The target was a DUF1799 domain-containing protein from an unclassified Pseudomonas, possibly a single domain of it.

Target sequence: MTRADLPEVEHEVLADAWPAFRLFEAMSTQWRVGMGGAIGLDYSAIPPTASMLGMKRKEITEAFHDLRVMEAEALLIMSESK

Starting antibody Fv, with heavy (HC) and light (LC) chains each numbered sequentially: VH: QVQLQESGPGLVAPSQSLSITCTVSGFLLGLGLLNWVRQPPGKGLEWLGMIFLRGYKSYNSALKSRLSISKDNSKSQVFLKMNSLHTDDTARYYCARFSVLGDSYWGQGTTLTVSS VL: DIVLTQSPASLSASVGETVTITCRASGNVDNYLAWYQQKQGKSPQLLVYYVSNLADGVPSRFSGSGSGTQYSLKINSLQPEDFGSYYCQHSYKPPFTFGGGTKLEIK

Computed backbone of the complex, before any changes:
């Protein structure tokens, strides 16, 4: 899923994806970093972070694809800020 | 230290447009969720909308046709625009970052008066 | 949109009393419910998030509870600094609506 696959937000469409957004924001301190900056999220931190948010395993699984889309977009934003 | 600061025109005539700027420091704006909230004098808080990442946006359903939220990540600024102002739009306007994990950062707010 | 209905709209109580403010949601908010205090002329300040977690620096006389569509904020042993307005807000899904507010006046 690319950024183009997430529609311009109407609250109902964004509401369907909101658990993934919540997880992504909660993961804000869990970036793996290399010599050129952030590489990606530390996926080993997903289960404990999601547990603190009260997410069930099915919700995490369903959110994972959207989480990867947000991860990719965030990496682009961080690279543009340099 | 996270800081948010609103700036706006103060006084605007009816039917004109509003532009308010939120300047953010202490976190990377491009990755954070940013909200707009207003409060008419003597009344409650009203959520206006939010922006996340490059352009994930959501708006208050009743105001959606008149609202636009945008940002400039390089300047750490978020913009609220509202068209076709009414006197009922007189309020204090806040930008805020809040999350389910207990983050809560609010600007001090900026007052908009809509009056002839 | 999920509508949050607070009650009471206003409340007067004496120092040392215990008060309870309620917030009822028109749909399930799955415990993504926060409480704010706002003193006149100031920005809102977070008291409680995710139903029952106290924000940093909030006195233990504040407590939150509830589930599903019904939530409460309890203030034990009211102090003079507790007067002001209280708002619930959900973060279950956009729009992140606020309750109508409760104005707490202390005699």
């Amino acid at each position: 899923m690319t950024r183009a696959d997430l529609p311009e937000v109407e609250h109902e469409v964004l509401a369907d994806a909101w658990p993934a957004f919540r997880l992504f924001e909660a993961m804000s301190t869990q970036w793996r970093v290399g010599m050129g900056g952030a590489i990606g999220l530390d996926y080993s931190a997903i289960p404990p972070t999601a547990s603190m948010l009260g997410m069930k395993r099915k919700e995490i699984t369903e959110a994972f694809h959207d989480l990867r889309v947000m991860e990719a977009e965030a990496l682009l934003i961080m690279s543009e800020s340099k | 230290q996270v800081q948010l600061q609103e700036s706006g025109p103060g006084l605007v005539a009816p039917s004109q447009s509003l532009s308010i700027t939120c300047t953010v420091s202490g976190f990377l704006l491009g990755l954070g969720l940013l909200n707009w909230v207003r409060q008419p004098p003597g009344k409650g808080l009203e959520w206006l909308g939010m922006i996340f990442l490059r352009g994930y946006k959501s708006y208050n359903s009743a105001l959606k046709s008149r609202l636009s939220i945008s940002k400039d990540n390089s300047k750490s600024q978020v913009f609220l625009k509202m068209n076709s102002l009414h006197t009922d739009d007189t309020a204090r306007y806040y930008c805020a970052r809040f999350s389910v994990l207990g983050d809560s950062y609010w600007g001090q707010g900026t007052t908009l008066t809509v009056s002839s | 949109d999920i509508v949050l209905t607070q009650s009471p709209a206003s409340l007067s109580a004496s120092v040392g009393e215990t008060v309870t403010i309620t917030c009822r949601a028109s749909g399930n908010v799955d415990n993504y419910l926060a409480w704010y205090q706002q003193k006149q002329g100031k920005s809102p300040q977070l008291l409680v998030y995710y139903v029952s977690n106290l924000a940093d620096g909030v006195p233990s006389r504040f407590s939150g509870s509830g589930s599903g569509t019904q939530y409460s904020l309890k203030i034990n042993s009211l102090q003079p600094e507790d007067f002001g307005s209280y708002y619930c807000q959900h973060s279950y899904k956009p729009p992140f609506t606020f309750g109508g507010g409760t104005k707490l006046e202390i005699k």

All structures and changes in binding were computed, and none was confirmed by measurement.

Candidate 1 made the substitutions HC G30S and LC S91K in the starting sequence. HC G30 had grazed target I77, and the LC S91 backbone had hydrogen-bonded to target R22. According to the prediction, the pair made the binder worse at holding the target, and it was dropped. HC S30 still grazed I77, while LC K91 lost the bond and only brushed target W18 and R22. A positive charge near that arginine may have been unfavorable.

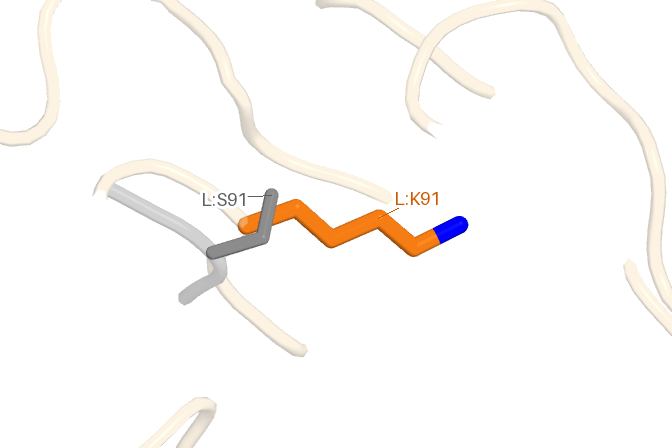
LC S91K, with no target residue near enough to draw; close-ups show old side chains in gray, new ones in orange and target residues in blue. Throughout, dashed lines are the polar contacts of just the one model drawn; some don't hold up in repeat predictions, and the text doesn't count them.

Candidate 2 combined HC R54Y and HC V100L. R54 had lain against target R3, E73 and I77 and formed a salt bridge with E80, while V100 had touched target R22 and L53. With both substitutions made, the modelled interaction was about as strong as before, and the parent sequence stayed. HC Y54 added target L76 and hydrogen-bonded to E80, perhaps offsetting the lost salt bridge. HC L100 traded target L53 for E25.

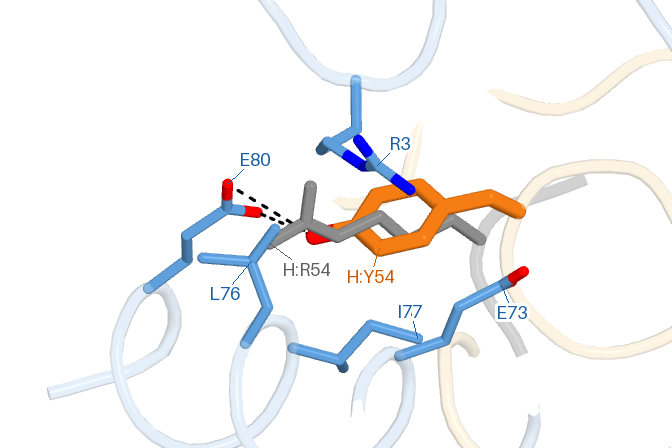
HC R54Y with target R3, E73, L76, I77 and E80.

Candidate 3 paired HC L33A with HC S58G. L33 had rested on target W18, and S58 had no steady contact. The predicted effect was to boost binding, and this became the parent sequence. HC A33 met target F21, HC G58 stayed clear, and new backbone hydrogen bonds joined HC R54 to target E73 and LC S91 to target W18. Smaller side chains may have let the target's aromatic face settle in more comfortably.

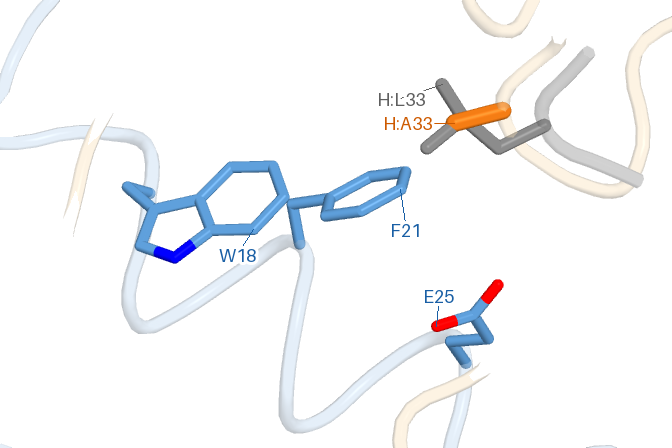
HC L33A with target W18, F21 and E25.

Candidate 4 carried HC K57T and LC S91T. The old residues had made backbone hydrogen bonds to target H11 and W18, respectively. The pair was predicted to be neutral for binding and was not kept. HC T57 bonded to target H11 and V13, and LC T91 to target W18 and R22, but the extra bonds brought no evident gain, possibly because they only replaced bonds to water.

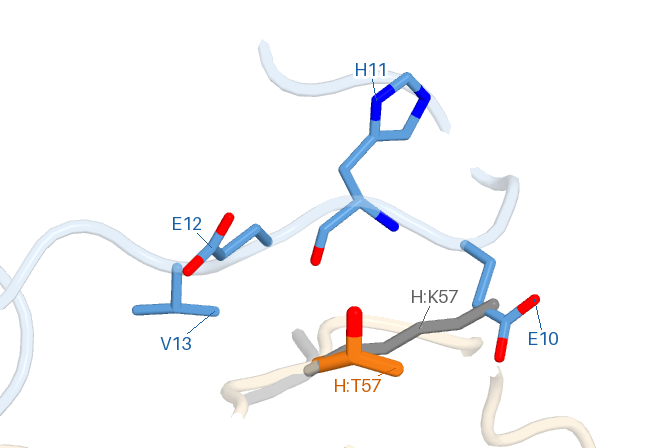
HC K57T with target E10, H11, E12 and V13.

Candidate 5 introduced HC L28W and LC Y50R. HC L28 had sat against target I77, M78 and S81, and LC Y50 had skimmed target L53. In the prediction, the binder held the target no better or worse, so the parent sequence stood. LC R50 hydrogen-bonded to the target M52 backbone. HC W28 covered the same residues as leucine, suggesting that its extra bulk found little more to bury.

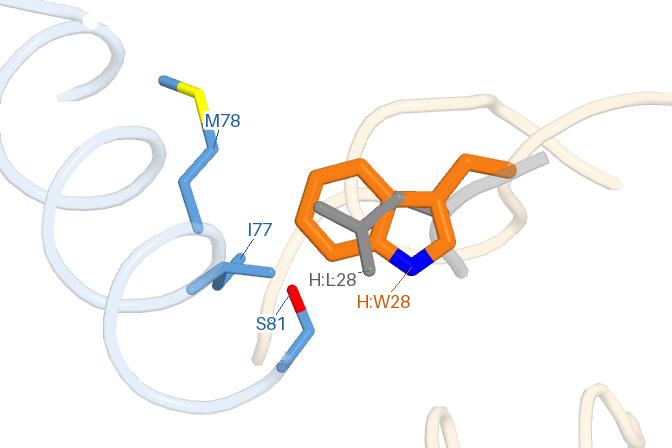
HC L28W with target I77, M78 and S81.

Candidate 6 combined LC K93Y and LC F96I. K93 had brushed target W18, and F96 had packed against it. The computed interaction remained at the parent's level, and neither substitution was retained. LC Y93 reached target A15, LC I96 still met W18, and HC M50 gained target F21. An aliphatic side chain apparently could cover the tryptophan too.

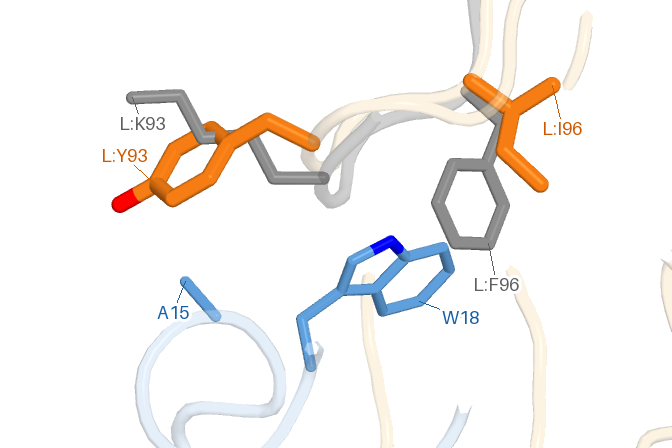
LC K93Y and F96I with target A15 and W18.

Candidate 7 paired LC S91F with LC F96I. Both old residues had engaged target W18, S91 through a backbone bond and F96 through packing. The substitutions left predicted binding as it was and were set aside. LC F91 kept the bond and lay against target W18 and F21, while LC I96 stayed on W18. There was evidently room for a ring at LC 91, though no clear reward.

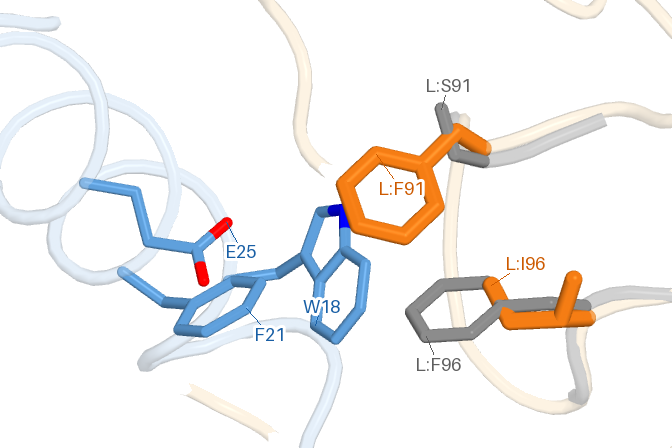
LC S91F and F96I with target W18, F21 and E25.

Candidate 8 put HC K57S together with LC F96I, at residues that had bonded to the target H11 backbone and packed against target W18, respectively. This was predicted to be neutral, leaving the parent sequence in place. LC I96 again met W18, but HC S57 only grazed target E10, H11 and L14, and HC R54 let go of target E73. The lost contacts may have contributed little.

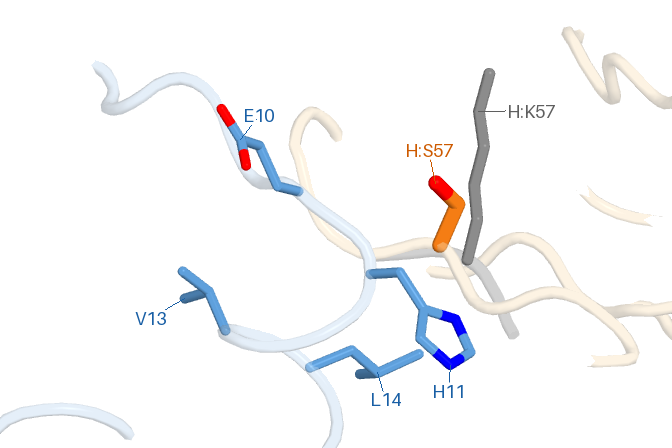
HC K57S with target E10, H11, V13 and L14.

Candidate 9 made HC L29I and HC R54K. L29 had skimmed target I77. R54 had touched target E73, L76 and I77, with its charge near target R3. By the prediction, the binder's hold was much the same, and the pair was not adopted. HC I29 remained marginal. HC K54 avoided the like charge and formed a salt bridge with target E80, which hinted that charge pairing there mattered little.

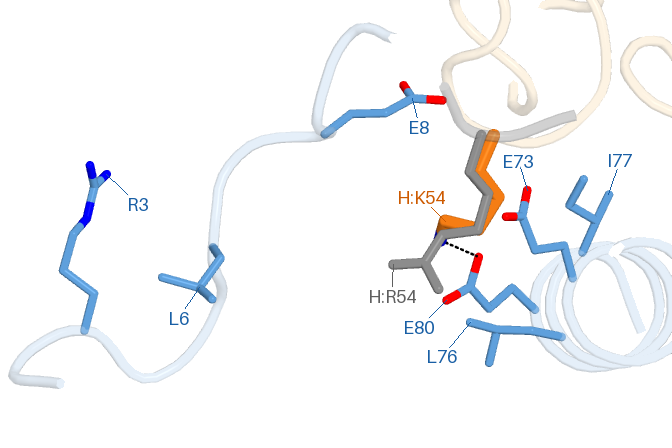
HC R54K with target R3, L6, E8, E73, L76, I77 and E80.

Candidate 10 combined HC F52I and HC K57T. F52 had packed against target F21 and F24, and K57 had bonded to the target H11 backbone. Once both were made, the modelled interaction was strengthened, giving a new parent sequence. HC I52 met target L14 and F21, HC T57 hydrogen-bonded to target E10, and HC Y56 to target E73. Isoleucine may have fitted this hydrophobic patch better than a rigid ring. K57T had appeared in neutral candidate 4, but neither substitution was tested alone.

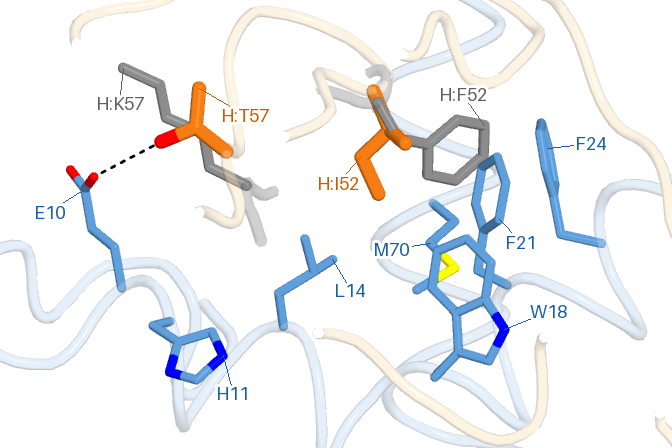
HC F52I and K57T with target E10, H11, L14, W18, F21, F24 and M70.

Candidate 11 carried LC P95S and LC F96Y, whose original residues had rested on target H11 and W18, respectively. Together they sharply reduced predicted binding and were discarded. LC Y96 stayed on W18, but LC S95 lost steady contact, the binder shifted, and HC M50 and I52 came off target L14. Removing proline may have loosened the loop, or the added hydroxyl may have suited its nonpolar surroundings poorly.

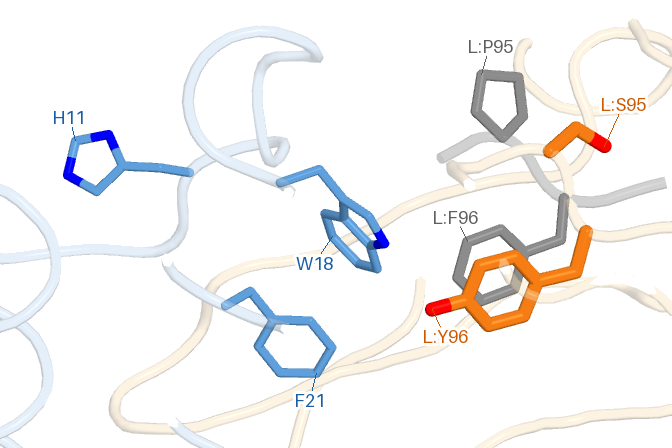
LC P95S and F96Y with target H11, W18 and F21.

Candidate 12 introduced HC G30M and HC L53N. G30 had grazed target I77, while L53 had lain against target F21, F24, M70 and I77. The pair was predicted to be detrimental to binding and was dropped. HC M30 packed against I77, but HC N53 kept only F21 and M70, and the binder moved. A polar amide was probably a poor match for this hydrophobic surface, though losing glycine could also have hurt.

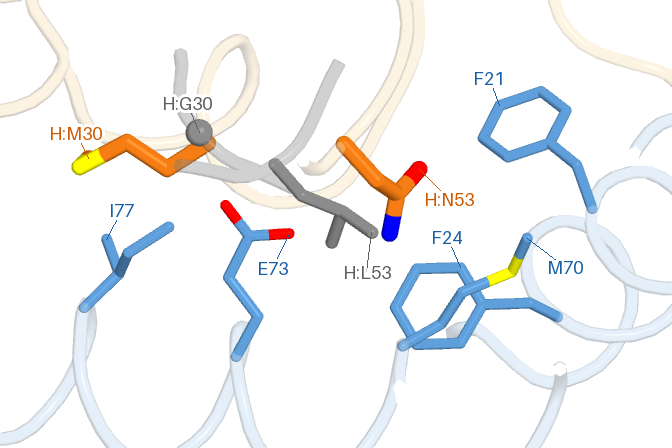
HC L53N and G30M with target F21, F24, M70, E73 and I77.

Candidate 13 paired HC G58Q with LC Y32H. HC G58 had brushed target H11 and L14. LC Y32 had packed against target R22 and hydrogen-bonded to it and to the target L53 backbone. The binder was predicted to hold on about equally well, so the parent sequence remained. The binder shifted, and the shorter LC H32 kept only R22. A new bond from HC Q58 to the target V13 backbone may have compensated.

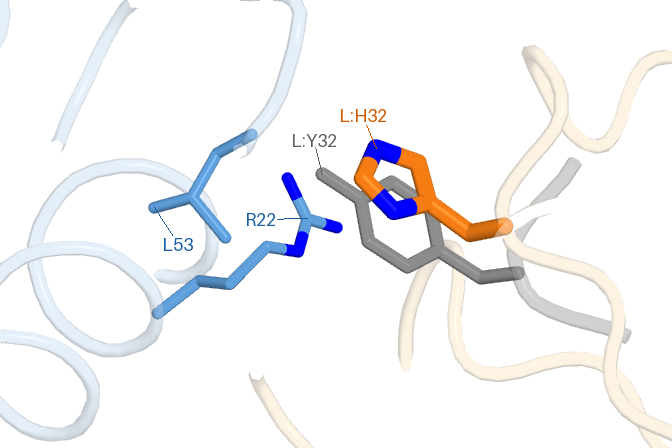
LC Y32H with target R22 and L53.

Candidate 14 combined HC G30S and HC Y56F. G30 had skimmed target I77, and Y56 had both packed against and hydrogen-bonded to target E73. With these made, the computed interaction was undermined, and neither was kept. HC F56 retained the packing but lacked the hydroxyl for the bond. HC S30 still skimmed I77, while HC L28 and L31 lost target M78, so replacing glycine may have disturbed their loop.

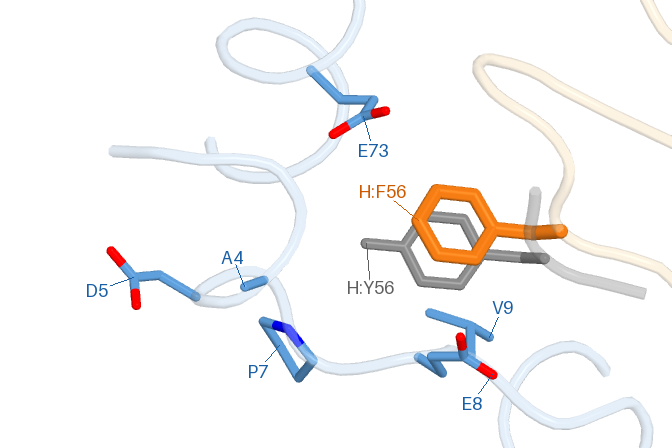
HC Y56F with target A4, D5, P7, E8, V9 and E73.

Candidate 15 made HC L53I and HC R54L. L53 had contacted target F21, F24, M70 and I77, while R54 had touched target E73 and I77 and formed a salt bridge with E80. The pair boosted predicted binding and became the parent sequence. HC I53 exchanged I77 for target E73 and A74, HC L54 met target V69 and E73, and HC Y56 moved onto target V13 and A17. Better nonpolar packing seemed to outweigh losing both the salt bridge and Y56's bond to E73.

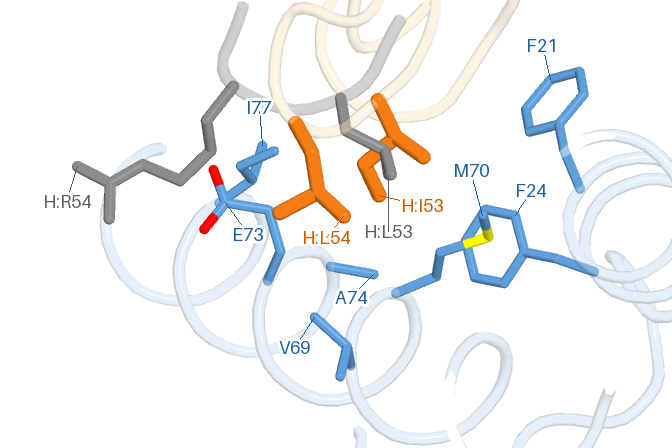
HC L53I and R54L with target F21, F24, V69, M70, E73, A74 and I77.

Candidate 16 carried HC G30T and LC S91G. HC G30 had only grazed target I77, as LC S91 had target W18 and R22. The combination was predicted to harm binding and was not retained. HC T30 packed against I77, but LC G91 had no steady contact, and backbone bonds from HC V100 to target E25 and LC Y92 to target R22 disappeared. Moving glycine out of one loop and into another may have altered their shapes.

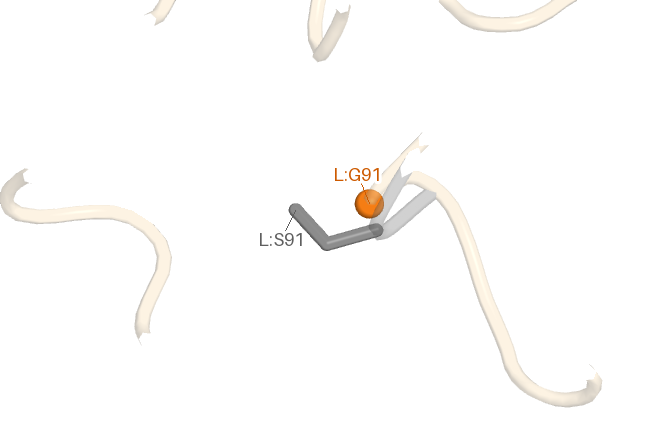
LC S91G, with no target residue near enough to draw.

Candidate 17 introduced HC L31Y and HC L101V. L31 had rested on target A74, I77 and M78, and L101 on target A26. According to the prediction, the binder held the target less well, and the parent sequence stood. HC V101 kept A26, while HC Y31 gave up I77, reached target F24, S28 and W31, and hydrogen-bonded to W31. These contacts did not explain the decline.

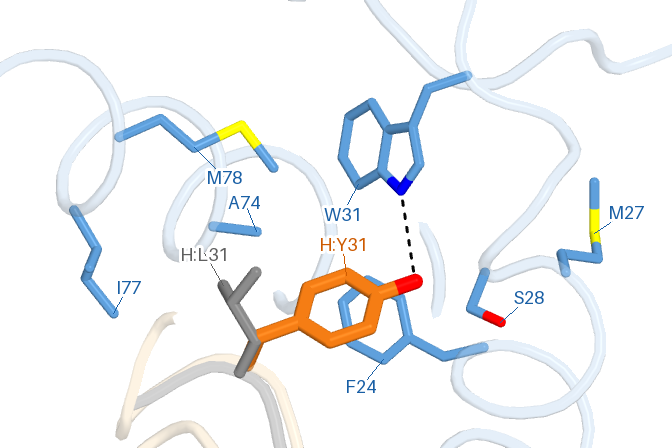
HC L31Y with target F24, M27, S28, W31, A74, I77 and M78.

Candidate 15 was the best overall, carrying HC L33A, F52I, L53I, R54L, K57T and S58G with the LC unchanged. Its interface was modelled with confidence, and its predicted binding was far better than at the start.

Final sequence: VH: QVQLQESGPGLVAPSQSLSITCTVSGFLLGLGALNWVRQPPGKGLEWLGMIIILGYTGYNSALKSRLSISKDNSKSQVFLKMNSLHTDDTARYYCARFSVLGDSYWGQGTTLTVSS VL: DIVLTQSPASLSASVGETVTITCRASGNVDNYLAWYQQKQGKSPQLLVYYVSNLADGVPSRFSGSGSGTQYSLKINSLQPEDFGSYYCQHSYKPPFTFGGGTKLEIK

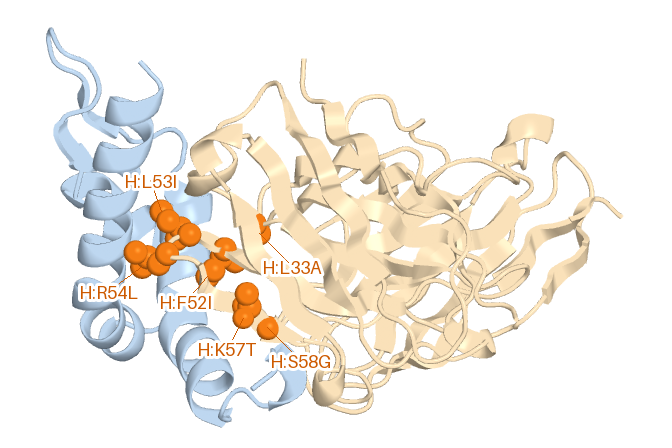
The final complex, with the target in pale blue, the binder in pale orange and side chains that differ from the start as orange spheres.

The predictions favored compact, nonpolar side chains against the target's helices. These were a small residue at HC 33 facing target F21, and branched aliphatics at HC 52–54 covering target L14, F21, F24, V69, M70, E73 and A74. Leucines at HC 28 and 31 covered the stretch around target M78, and HC V100 and L101 met target A26. Target W18 was held by hydrophobic HC M50, LC P94 and LC F96, the last of which tolerated isoleucine. Target R22 was held by an aromatic hydrogen-bonding residue at LC 32 and by the LC Y92 backbone.

The predictions argued against replacing HC G30, placing a polar residue at HC 53 or putting lysine or glycine at LC 91. They also disfavored HC L31Y with L101V and, most strongly, LC P95S with F96Y. Because substitutions always came in pairs, no single one could be credited or blamed with certainty. Extra hydrogen bonds, salt bridges or bulk did not reliably improve predicted binding.